The binder, a 71-residue minibinder with three helices, covers a largely hydrophobic surface formed by the N-terminal helix and several β-strands of an outer membrane protein β-barrel domain-containing protein from Fibrobacter. All structures and binding changes here are predictions, not measurements.

Target sequence: MKLKYFIPIFALATATAANALPFKIAPYGEFGWLWADGDGISDSQIGFEDSDIGLRGQLGAIIRKTVVADLFVQTGIVAGGAFAQYKNKPLVDNHYYLKRGHFGIPLSVGYTFIDKINVQAGTQFNMEHSDTHYVNHEYHAYHAEFDFTAGASYNITENNELGIKLTIRENETALGVSYNYWIF

Starting binder: SLEEALQKLEDFAESDDGDSKESFIEMLEIILEILEELLEEVDGQNEPASIVLKIMIAITKAFKDYFKSSN

Target residues are always labelled as such; all others are the binder's.

## Mutant 1: K21R + M27Y

In helix 2, K21 rests on target Y142, and M27 on target L3 and M127. Computed binding goes down sharply. The binder shifts, with R21 on target M127 and Y27 on target I105 and F125, perhaps because the larger side chains do not fit the original arrangement.

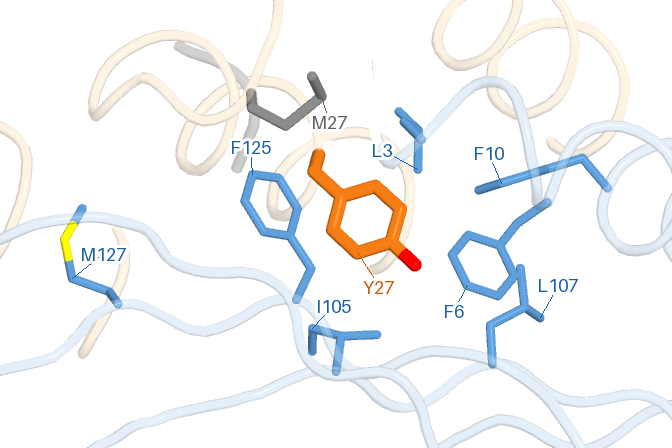
M27Y near target L3, I105, F125 and M127, with the old side chain gray, the new one orange and target residues blue. The close-ups each come from a single predicted structure, whose polar contacts are dashed; some don't hold up in repeat predictions, and the text doesn't count them.

## Mutant 2: A13S + L35A

A13 in helix 1 touches target K4 and I7, while L35 in helix 2 meets target I77. The pair is predicted to be strongly deleterious. No reliable binding mode emerges; both edits reduce hydrophobic surface, a possible cause.

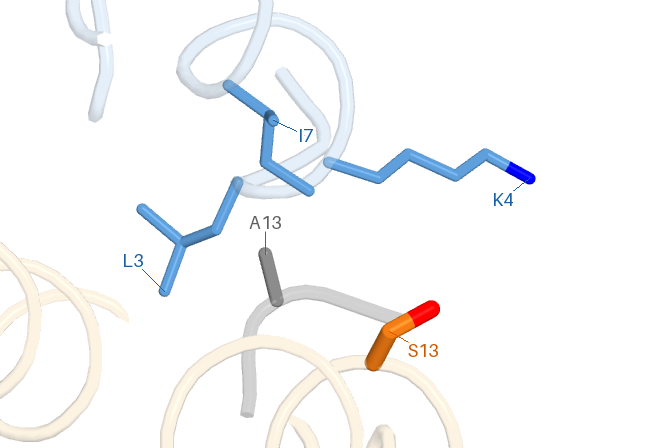
A13S, overlaid on the earlier pose, near target L3, K4 and I7.

## Mutant 3: E10I + L53F

E10 in helix 1 grazes target I7, and L53 in helix 3 has no stable partner. The modelled interface improves, making this the current lead. I10 makes no lasting contact, F53 brushes target I25 and I63, and D19 gains packing against target A144. Extra hydrophobicity may suit this surface, but such light contacts explain little.

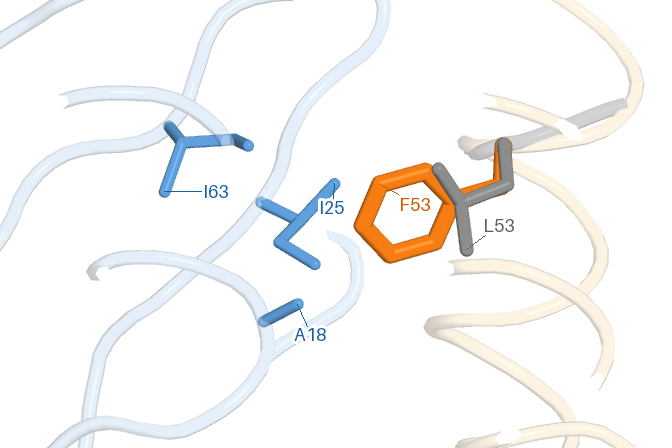
L53F near target A18, I25 and I63.

## Mutant 4: D19N + L38A

Loop residue D19 lies against target H143 and A144, hydrogen-bonding to the latter's backbone; L38 in helix 2 covers target T14 and A18. The edits are expected to hurt. N19 keeps the hydrogen bond but packs only on target H143, and A38 hardly reaches target A18. Thinner packing at either site could be responsible.

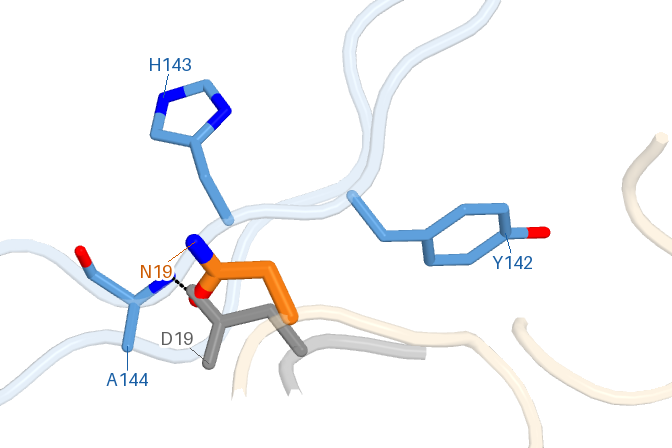
D19N near target Y142, H143 and A144.

## Mutant 5: K21A + L38W

K21 leans on target Y142, and L38 on target T14 and A18. Computed binding drops steeply. The binder's placement becomes uncertain, so lost lysine packing cannot be distinguished from crowding by tryptophan.

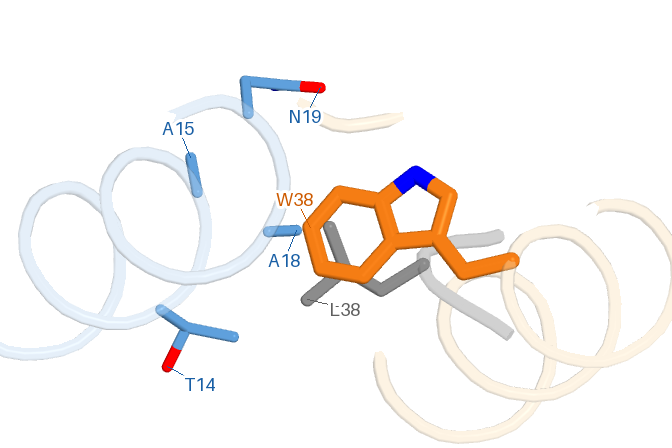
L38W, overlaid on the earlier pose, near target T14, A15 and A18.

## Mutant 6: F24Y + N71Q

F24 in helix 2 nestles among target M127, Y142, H143 and A144. The terminal N71 hydrogen-bonds to target H129, H140 and Y142. These edits are predicted to diminish binding greatly. Y24 hydrogen-bonds to the backbone of target H143 and A144, while D19 loses its bond to target A144 and Q71 lacks the one to target H129. The new hydroxyl may displace an existing partner.

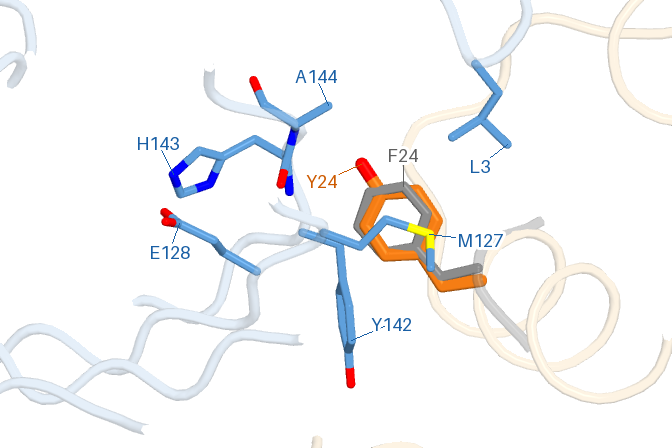
F24Y near target M127, Y142, H143 and A144.

## Mutant 7: L9E + L38Y

L9 in helix 1 contacts target I7, F10 and A11; L38 contacts target T14 and A18. The pair is predicted to be neutral and is not kept. E9 moves to target F6 and I9, while Y38 meets target A13, T16 and A17, hydrogen-bonding to the backbone of the first. New contacts along the target helix may offset those lost.

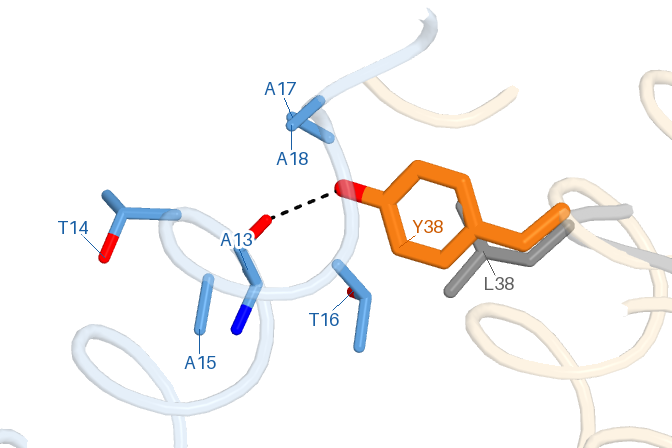
L38Y near target A13, T16 and A17.

## Mutant 8: L6I + F12Y

In helix 1, L6 touches target A11 and F12 touches target I7. Computed binding stays about level, and the current lead stands. Neither replacement holds a contact, suggesting that the original ones contribute little.

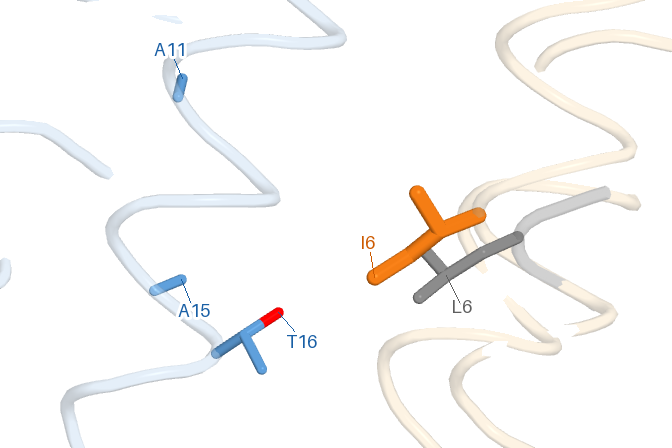
L6I near target A11, A15 and T16.

## Mutant 9: L6A + I31R

L6 sits against target A11, and I31 in helix 2 against target F10 and F103. The modelled interface deteriorates badly. A6 loses contact and the binder moves, with R31 hydrogen-bonding to target T14 and lying on target I77 and I105. A charge in this hydrophobic patch is the likelier problem.

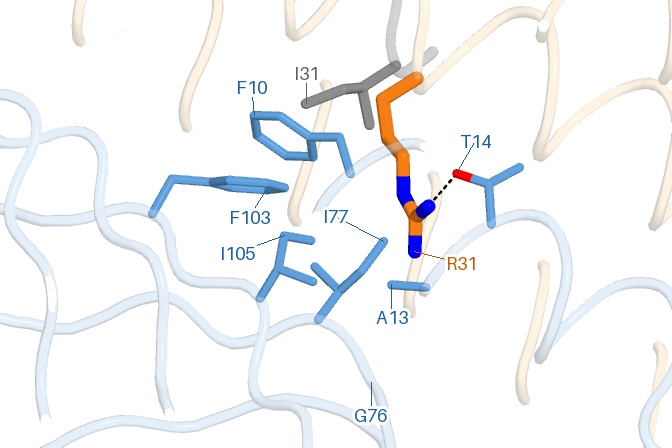
I31R near target F10, T14, I77, F103 and I105.

## Mutant 10: A13Y + K21W

A13 fits against target I7 and P8, and K21 against target Y142. The combination is expected to hurt considerably. No dependable pose is found; either large ring might obstruct the fit.

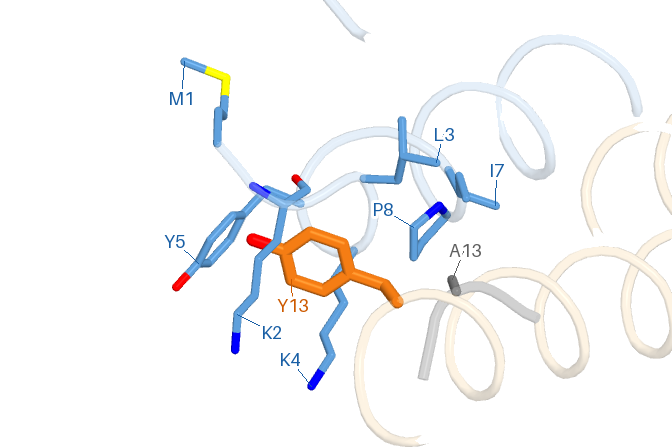
A13Y, overlaid on the earlier pose, near target K4, I7 and P8.

## Mutant 11: I34N + F63L

I34 in helix 2 skims target T14, while F63 in helix 3 spreads over target A79, G101, H102 and F103. Computed binding falls a long way. With no trustworthy model of the complex, the cause is unresolved.

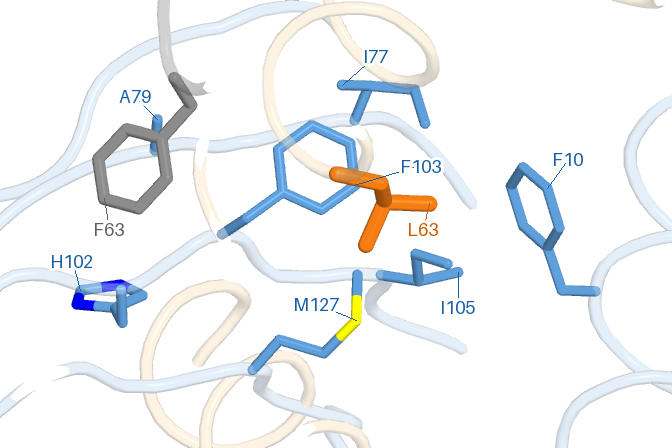
F63L, overlaid on the earlier pose, near target A79, H102 and F103.

## Mutant 12: A13I + Y66T

A13 adjoins target I7 and P8. Y66 in helix 3 lies on target G101 and H129, hydrogen-bonding to the histidine. The pair is predicted to be highly deleterious. I13 meets target I7 and F10, but T66 has no lasting contact. Losing tyrosine's reach may matter, though every mutant replacing A13 also fares poorly.

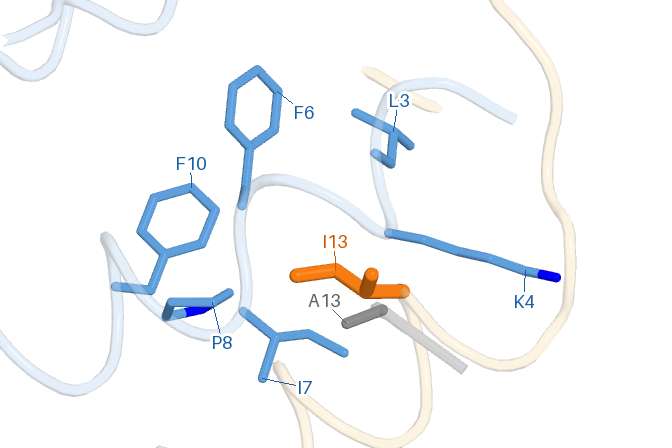
A13I near target I7, P8 and F10.

## Mutant 13: D11N + G18L

Neither D11 in helix 1 nor G18 in the following loop has a consistent target partner. The edits are predicted to boost binding and join E10I + L53F in the current lead. N11 stays off the interface, whereas L18 reaches target L3, a hydrophobic contact that plausibly explains the gain. D19 loses some packing, while F24 gains target E128 and S70 a backbone hydrogen bond to target Y142.

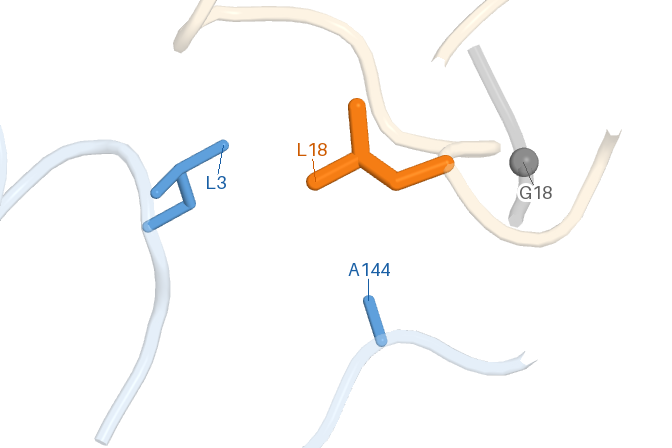
G18L near target L3 and A144.

## Mutant 14: S20T + F63G

Loop residue S20 grazes target Y142, and F63 covers target A79 and G101 through F103. Computed binding is essentially unchanged, so the current lead remains. T20 still only grazes target Y142, and G63 makes no stable contact. Despite its broad footprint, the ring appears dispensable.

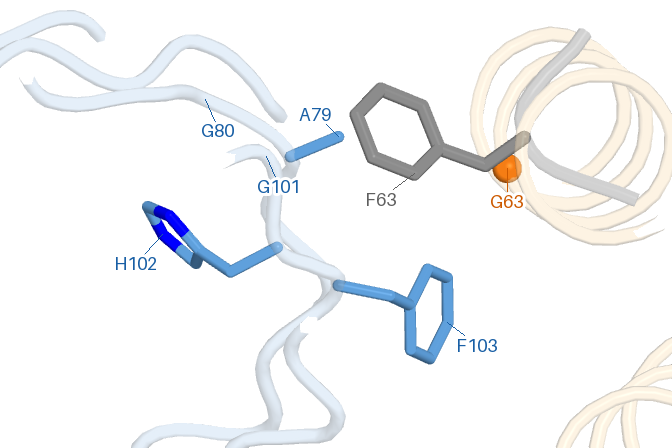
F63G near target A79, G101, H102 and F103.

## Mutant 15: K21E + F63L

K21 contacts target Y142, and F63 the strands around target A79 and F103. The modelled interface deteriorates markedly. E21 still touches target Y142, L63 loses contact, and F24 slips off target H143 and A144. Since glycine is tolerated at position 63, suspicion falls on the charge reversal, although leucine itself could be unfavorable.

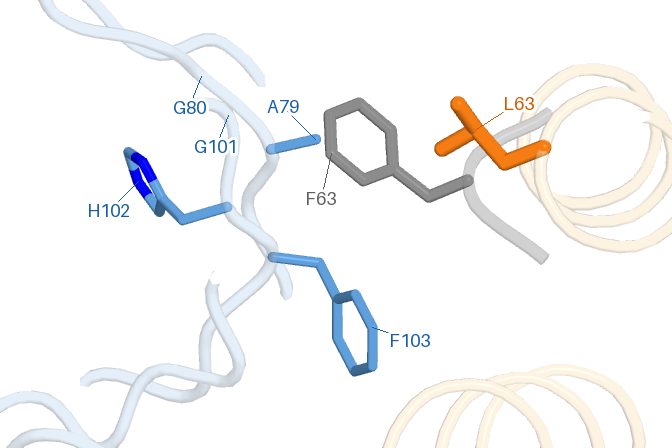
F63L near target A79, G101, H102 and F103.

## Mutant 16: L9K + E41Q

L9 lies on target I7 and F10, and E41 in helix 2 brushes target A18. A large loss of binding is predicted. The binder repositions: K9 touches target I41 and hydrogen-bonds to the backbone of target G40, while Q41 has no partner. Glutamate was tolerated at position 9 in mutant 7, so lost hydrophobicity alone is an unlikely explanation.

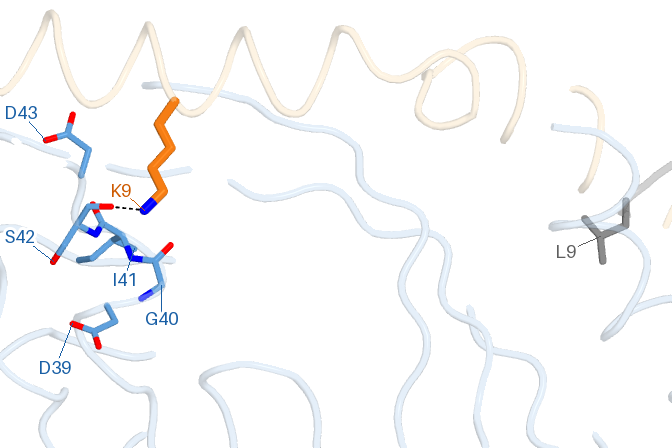
L9K near target G40 and I41, with the old binder overlaid on the new pose.

## Mutant 17: L6A + F63S

L6 now contacts target A11, T14 and A15, while F63 covers target A79 and G101 through F103. The pair is predicted to be neutral and is not adopted. A6 only skims target I7 and A11, and S63 retains target F103. Both sites seem to accept small residues, which further implicates I31R in mutant 9.

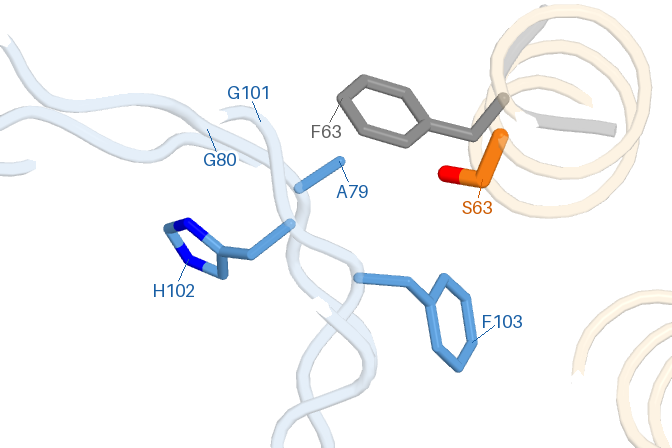
F63S near target A79, G101, H102 and F103.

## The final design

The best design is mutant 13, carrying E10I + D11N + G18L + L53F. Its modelled interface is confident, and its computed binding is far better than the starting binder's.

Final binder: SLEEALQKLINFAESDDLDSKESFIEMLEIILEILEELLEEVDGQNEPASIVFKIMIAITKAFKDYFKSSN

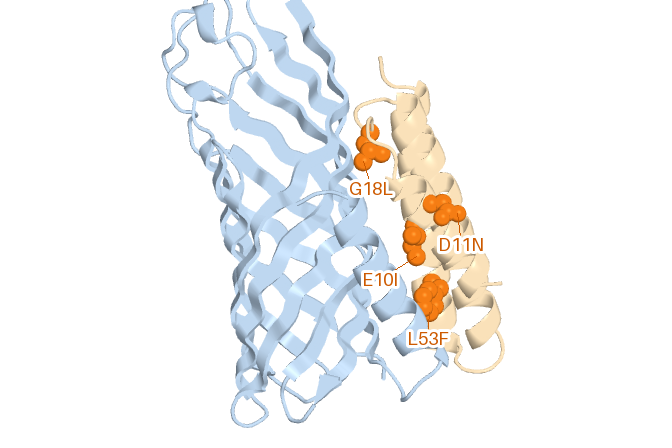
The final complex, with the target pale blue, the binder pale orange and side chains that differ from the start as orange spheres.

## What this target wants

Edits came in pairs, so preferences at single positions are inferences. The predictions favor a hydrophobic face, with F24, M27, L28, I31 and L35 against target M127, F103 and I77, and M56 on target A61 and I77. They also favor extending that face with L18 on target L3, and with I10 and F53 along the edge.

Around target H129 and Y142 through A144, they favor retaining K21 and the hydrogen bonds of D19, Y66 and N71. Position 13 seems best left as alanine beside the target helix. Positions 6 and 63 tolerate small side chains, and position 38 fares best with leucine or tyrosine.

Edits to avoid, judging by the pairs that lower computed binding, include replacing K21 or A13, tyrosine at 24 or 27, arginine at 31, lysine at 9 and possibly leucine at 63.